# Substitutions in a minibinder against a ChsH2 OB-fold protein

The starting design is a 73-residue minibinder that lays its third strand along a target strand and rests its first helix on the adjoining sheet. Its target is a ChsH2 C-terminal OB-fold domain-containing protein from Alphaproteobacteria, possibly a single domain of the full protein. Nothing here has been assayed: all structures and effects on binding are a model's predictions.

Target sequence: MTDTGTEAQFLAYLSEGRFMLQRDPISGRAVFPPRLRMPGTGTPLGDWAEMSGRGTVHAVTIQQKRDAEARAIVLVDLEEGGRMLSQMSGVAADAVAIGDAVQARIVADAETPHVIFEPAGPGA

Starting design: GRRIEMRRDPAGILTVRVEEDDGGRHEYQEYVIRAPSLPALMEFVRALIAQSFNPFDKVVLQDALEFLERLAQ

Binder Y28, E30, V32 and R34 pair through their backbones with target R66, Q64, I62 and V60, respectively. On the binder's first helix, F44 and L48 cover a largely nonpolar patch around target T61, I73, L75 and L85, while E43 forms a salt bridge with target R83. Each mutant is made from, and compared with, the best design so far, called the template.

## A to S at position 35 and F to L at position 44

Binder A35, in a loop, grazes target H58, A59 and I98, while F44 lies against target A59, V60, T61, L75 and L85. In silico, the pair should sharply lower affinity, and the starting design remains the template. No reliable placement emerges for this mutant. Leucine may underfill the space left by the ring, or serine may suit the loop poorly.

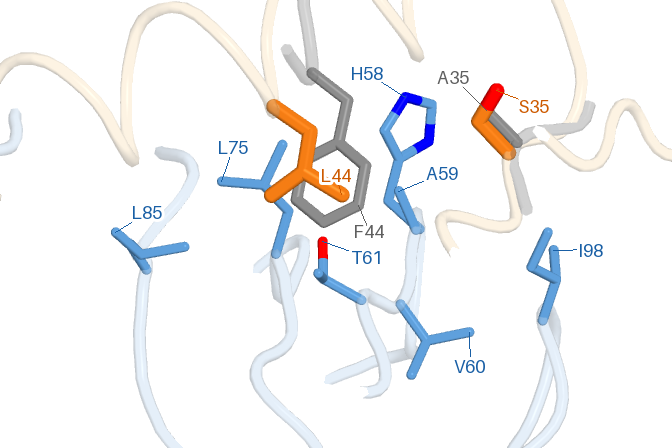
Binder F to L at position 44 and A to S at position 35 near target H58, A59, L75 and L85, with old side chains gray, new ones orange and target residues blue. Each close-up shows one of several predicted models, with close polar atoms joined by dashes; the text counts only contacts that most of the models share.

## F to R at position 53

Binder F53 is a loop residue with no lasting target contact. The modelled interface after this substitution is plausibly more stable, and R53 joins the template. Arginine has no steady partner either, but elsewhere the binder's V32 backbone bonds to target T61, A47 meets target L85, and D57 forms a salt bridge with target K65. The benefit seems indirect, perhaps because a polar residue helps the loop settle.

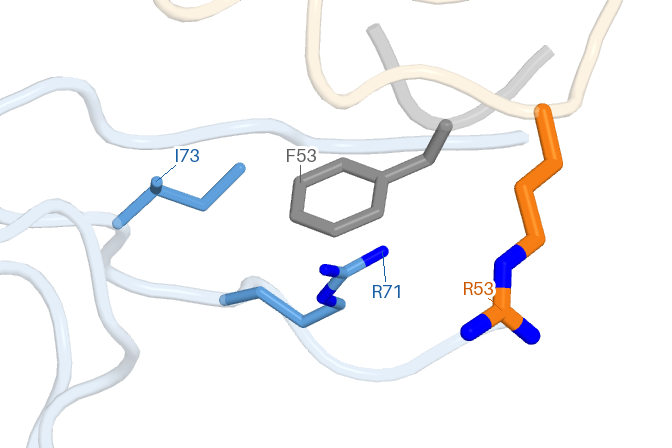
Binder F to R at position 53, with target R71 and I73.

## R to I at position 34

Binder R34 pairs with the backbone of target V60 and leans on target V60 and I98. Against the template, predicted binding is a tie, so R34 stays. Isoleucine preserves these contacts, although some others lapse, including the hydrogen bond from binder Y31 to target Q63. The position appears to need backbone pairing and some aliphatic surface more than a charge.

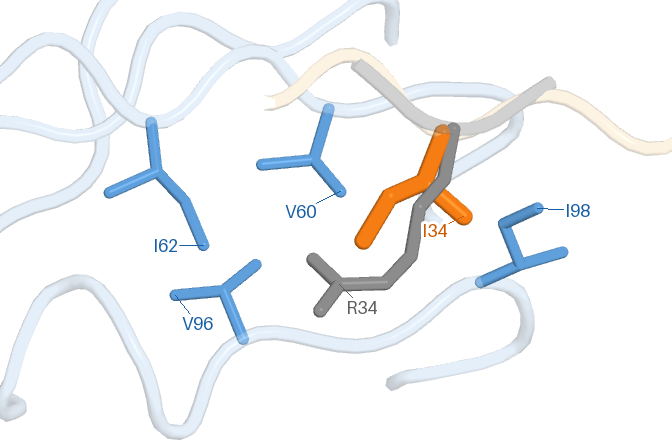
Binder R to I at position 34, with target V60, I62, V96 and I98.

## H to E at position 26

Binder H26, early in the third strand, only brushes target R66 in this template. In silico, glutamate should not appreciably alter affinity, and it is not kept. E26 is just as marginal, while binder I13 gains contact with target I98. An opposite charge near an arginine probably offers little unless a salt bridge actually forms.

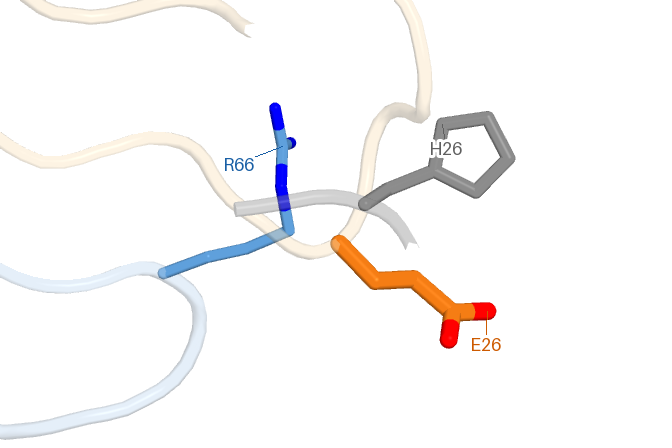
Binder H to E at position 26, with target R66.

## A to S at position 40

Binder A40, on the first helix, is in faint contact with target H58. The computed interface with serine is plausibly as stable as before, leaving the template unchanged. S40 rests against that histidine and hydrogen-bonds to it. The new bond may only repay the cost of taking both polar groups away from water.

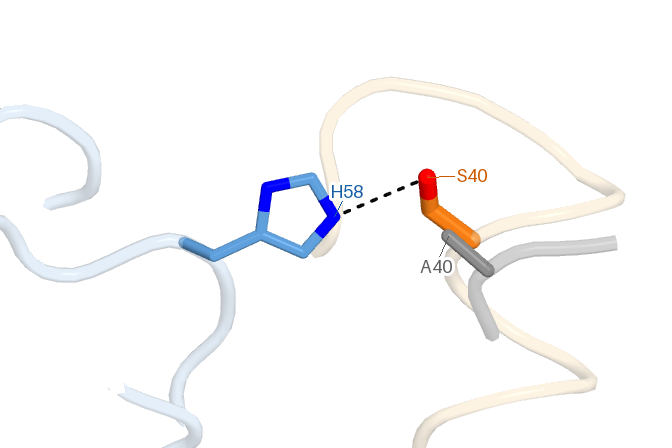
Binder A to S at position 40, with target H58.

## H to D at position 26 and P to R at position 36

Binder H26 skims target R66, and the loop residue P36 sits against target H58. Predicted binding comes out level with the template, which is retained. D26 stays peripheral, R36 lies against target I98 instead of H58, and binder I13 also reaches that isoleucine. This looks like an even trade of contacts at the rim.

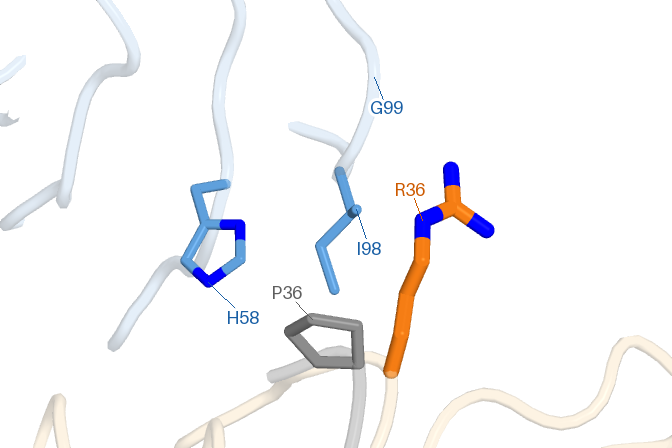
Binder P to R at position 36, with target H58, I98 and G99.

## P to L at position 36 and D to N at position 57

Binder P36 contacts target H58, and D57, on the second helix, forms the salt bridge with target K65. In silico, these substitutions should leave affinity about where it is, and neither is adopted. L36 turns to target I98, while neutral N57 loses the bridge. Target T61 gains contact with binder Y31 but loses its bond to binder V32. Either the bridge contributes little or the new contacts offset its loss.

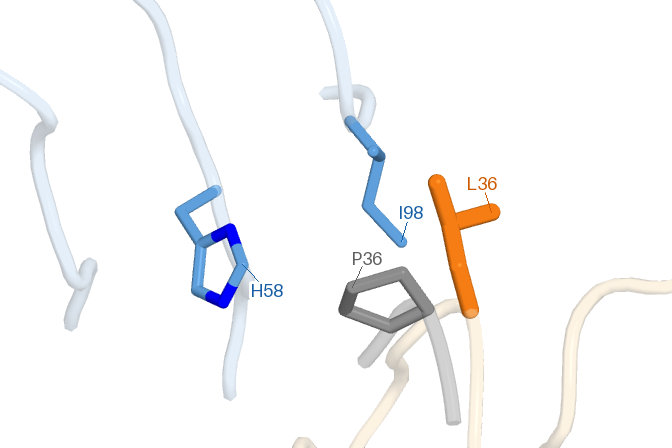
Binder P to L at position 36, with target H58 and I98.

## E to N at position 30 and P to S at position 36

Binder E30 pairs with the backbone of target Q64, and P36 rests on target H58. After both substitutions the modelled interface is plausibly about as stable, so the template stands. N30 keeps the pairing, S36 only grazes target I98, and binder I13 picks up contact with that same residue. Main-chain hydrogen bonds can survive a change of side chain, which likely explains the tolerance at position 30.

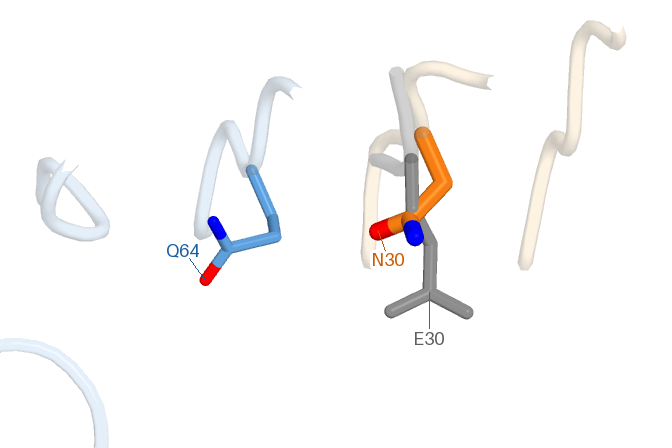
Binder E to N at position 30, with target Q64.

## H to Y at position 26 and A to I at position 35

Both binder residues make only light contact, H26 with target R66 and A35 with target H58, A59 and I98. In predicted binding, the advantage goes to the template by a wide margin. The mutant has no dependable bound arrangement to inspect. Since position 26 tolerates acidic replacements, suspicion falls on branched isoleucine crowding the loop, though tyrosine is not tested alone.

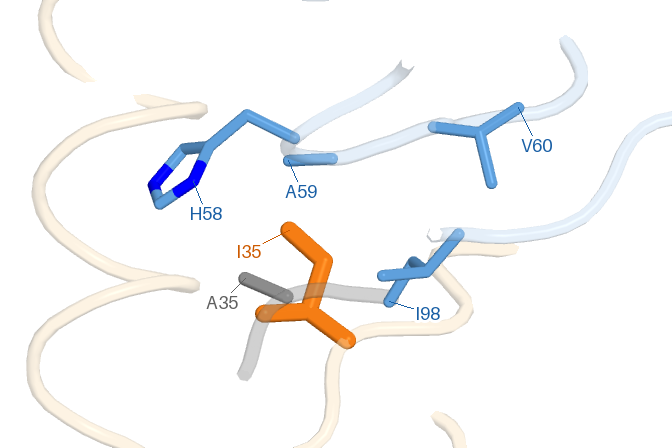
Binder A to I at position 35, with target H58, A59, V60 and I98.

## Y to E at position 31 and L to F at position 48

Binder Y31 lies along target Q63 and hydrogen-bonds to it, while L48 covers target T61 and I73. In silico, the pair should lower affinity, and it is dropped. Binder E31 bonds to target T61 and Q63, F48 extends to target L85, and E27 gains a salt bridge with target K65, although A47 leaves target L85. The added contacts do not explain the decline. Partly burying a carboxylate or accommodating a larger ring may cost more than they return.

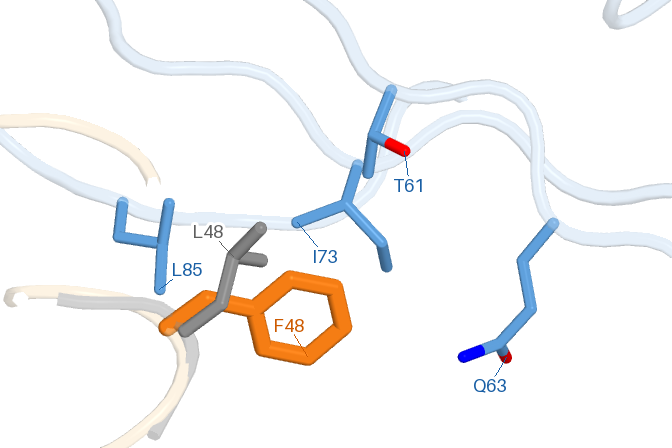
Binder L to F at position 48, with target T61, Q63, I73 and L85.

## K to R at position 58

Binder K58, on the second helix, has no persistent partner on the target. With arginine, the predicted interface is plausibly no more or less stable, and lysine stays. Binder R58 also remains out of contact, and A47 slips off target L85. Conserving a charge away from the interface would be expected to matter little.

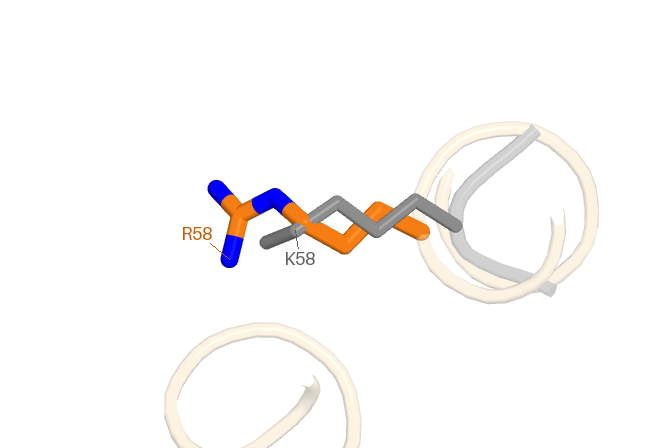
Binder K to R at position 58, with no target residue near enough to draw.

## V to F at position 32 and A to T at position 47

The backbone of binder V32 bonds to target T61 and I62, and A47 touches target L85. Mutant and template tie in predicted binding, so nothing carries forward. F32 keeps the pairing with target I62 and adds side-chain contact there, while T47 still meets target L85. Losses may cancel the gain, including the bond to target T61 and the contact between binder L48 and target I73.

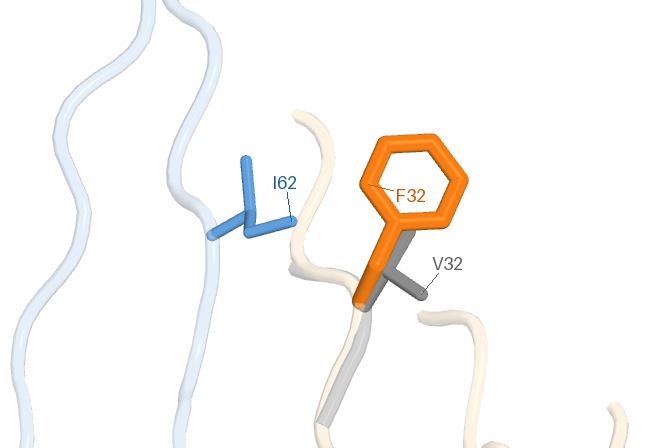
Binder V to F at position 32, with target I62.

## Y to Q at position 28 and A to S at position 35

Binder Y28 pairs with the backbone of target R66, and A35 sits just within reach of target H58, A59 and I98. In silico, this mutant should have much lower affinity, and the template is kept. Q28 retains the pairing and also lies against target R66, while S35 still brushes target A59 and I98, so the contacts leave the drop unexplained. Position 35 is the common factor with the earlier large losses, suggesting that even an added hydroxyl is hard to accommodate.

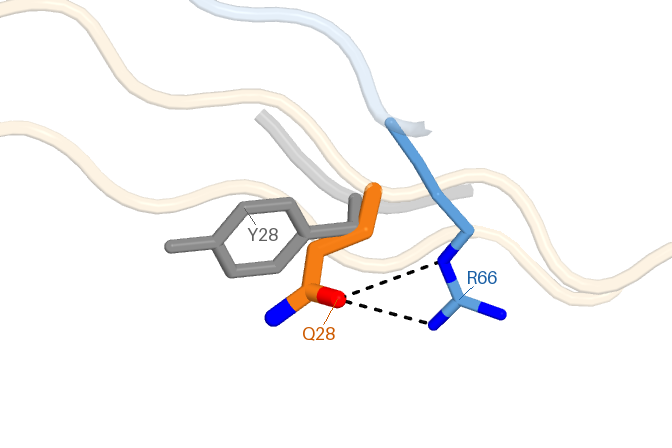
Binder Y to Q at position 28, with target R66.

## V to N at position 32 and Q to I at position 51

Binder V32 makes backbone bonds to target T61 and I62, and Q51, on the first helix, leans on target L85. The modelled interface after these substitutions is plausibly less stable, and both are set aside. N32 holds the pairing with target I62 but loses the bond to T61, while I51 stays on target L85. Asparagine favors strands less than valine does, which may contribute, but the isoleucine could also be responsible.

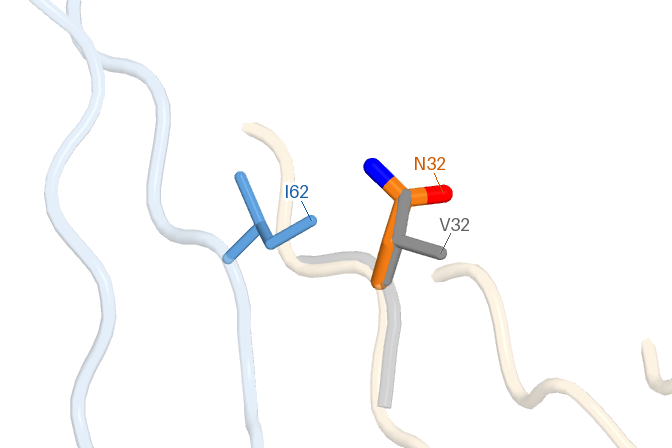
Binder V to N at position 32, with target I62.

## E to G at position 30 and V to W at position 32

Binder E30 and V32 form the middle of the strand pairing, opposite target Q64 and I62. On predicted binding, the template has the advantage and keeps its place. The backbone bonds persist and W32 settles against target I62, but target K65 loses its contacts with binder Q29 and D57. Flexible glycine may loosen the strand, although its effect cannot be separated from the bulk of tryptophan.

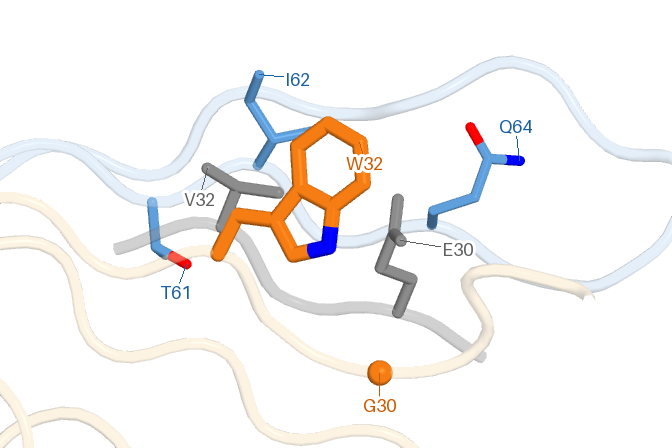
Binder V to W at position 32 and E to G at position 30, with target T61, I62 and Q64.

## V to A at position 18 and E to A at position 66

Neither binder V18, on the second strand, nor binder E66, on the second helix, contacts the target consistently. In silico, the pair should raise affinity, and both alanines enter the template. They make no steady contact either, and binder Q29 eases away from target K65. The contacts offer no explanation, though a shift in how the binder's own sheet and helices fit together is possible.

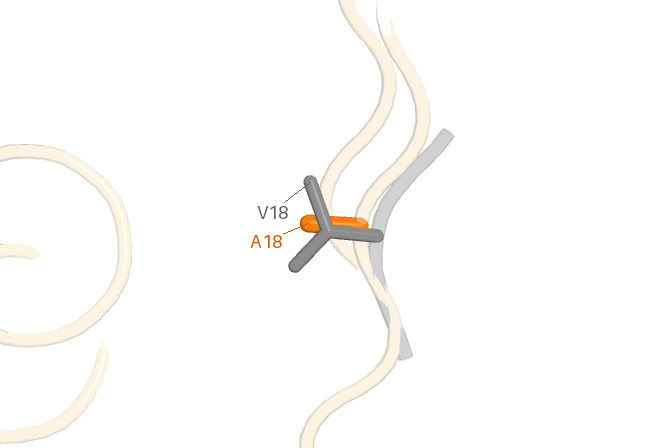
Binder V to A at position 18, with no target residue close enough to show.

## H to D at position 26 and Q to V at position 29

In this template, binder H26 lies against target R66 and hydrogen-bonds to it, while Q29 only skims target Q63, Q64 and K65. The computed interface after both substitutions is plausibly more stable, making this the new template. D26 has little contact with target R66, but V29 nestles against target Q63 and K65. Binder Y28 gains contact with target K65 and loses its backbone pairing with R66. Strand-favoring valine is the likelier contributor, since D26 appears in an earlier tie, but neither substitution is isolated.

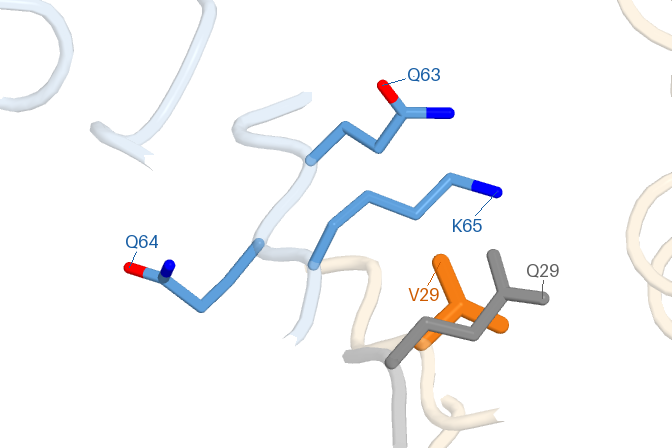
Binder Q to V at position 29, with target Q63, Q64 and K65.

## Y to T at position 31 and A to L at position 35

Binder Y31 covers and hydrogen-bonds to target Q63, while A35 lightly meets target H58, A59 and I98. In silico, these substitutions should lower affinity greatly, and neither is kept. The mutant cannot be placed on the target with confidence. Leucine may be too large for the loop, in keeping with the other replacements of A35, and losing the tyrosine ring may add to the cost.

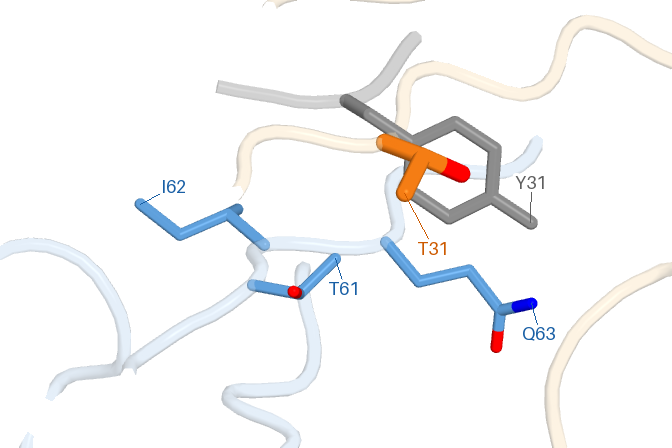
Binder Y to T at position 31, with target T61, I62 and Q63.

## V to H at position 32

Binder V32 engages target T61 and I62 through its backbone. Histidine against the template is a tie in predicted binding, so valine remains. H32 preserves the same bonds, suggesting that the main chain does most of the work here.

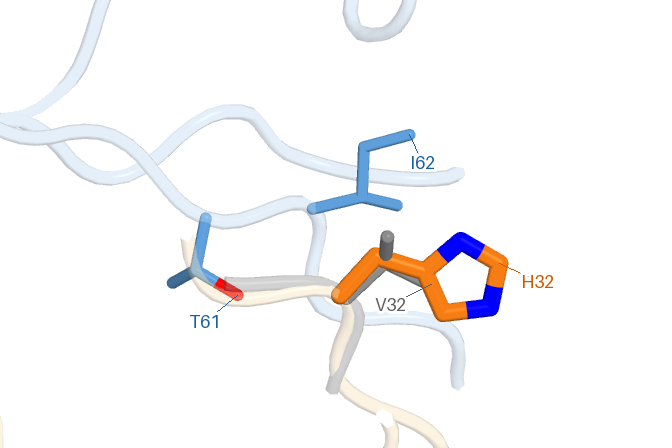
Binder V to H at position 32, with target T61 and I62.

## The resulting design and what the target favors

The best design overall carries V to A at position 18, H to D at position 26, Q to V at position 29, F to R at position 53 and E to A at position 66. It is predicted to bind far better than the starting design, and its interface is modelled with confidence.

Final design: GRRIEMRRDPAGILTVRAEEDDGGRDEYVEYVIRAPSLPALMEFVRALIAQSRNPFDKVVLQDALAFLERLAQ

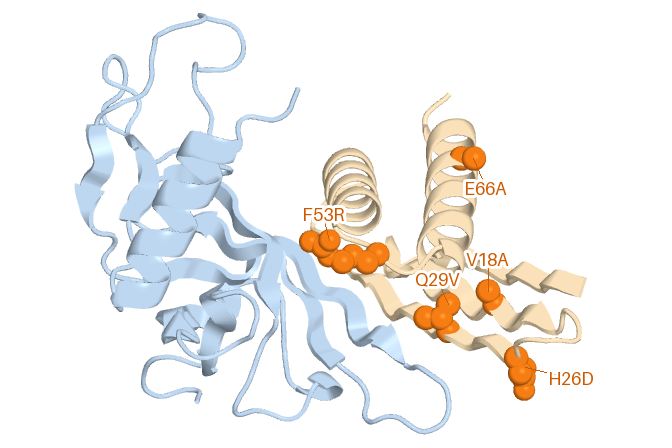
The whole final complex, with the target pale blue, the binder pale orange and side chains that differ from the start as orange spheres.

The predictions favor a binder strand whose positions 30, 32 and 34 pair with the backbone of target Q64, I62 and V60. Several side chains are tolerated there, but glycine at 30 and asparagine or tryptophan at 32 each occur in double mutants with weaker predicted binding. Alongside the pairing, the favored binder has a branched nonpolar V29 against target Q63 and K65, an aromatic, hydrogen-bonding Y31 at target Q63, and an aliphatic I33 over target T61.

On the first helix, the favored arrangement is an aromatic F44, a small A47 and an aliphatic L48 over the patch around target I73, L75 and L85, with binder Q51 at its edge. Acidic binder residues E19, E43 and D57 complement target R66, R83 and K65, respectively, although extra polar contacts do not reliably improve predicted binding.

Above all, the predictions favor keeping alanine at binder position 35. Every mutant with a larger residue there fares far worse, though each also carries a second substitution. They also disfavor combining glutamate at 31 with phenylalanine at 48, whereas binder positions 26 and 36 accept several replacements. Residues without steady target contact matter too: predicted binding benefits from arginine in place of phenylalanine at binder position 53, and from alanines at 18 and 66 taken together.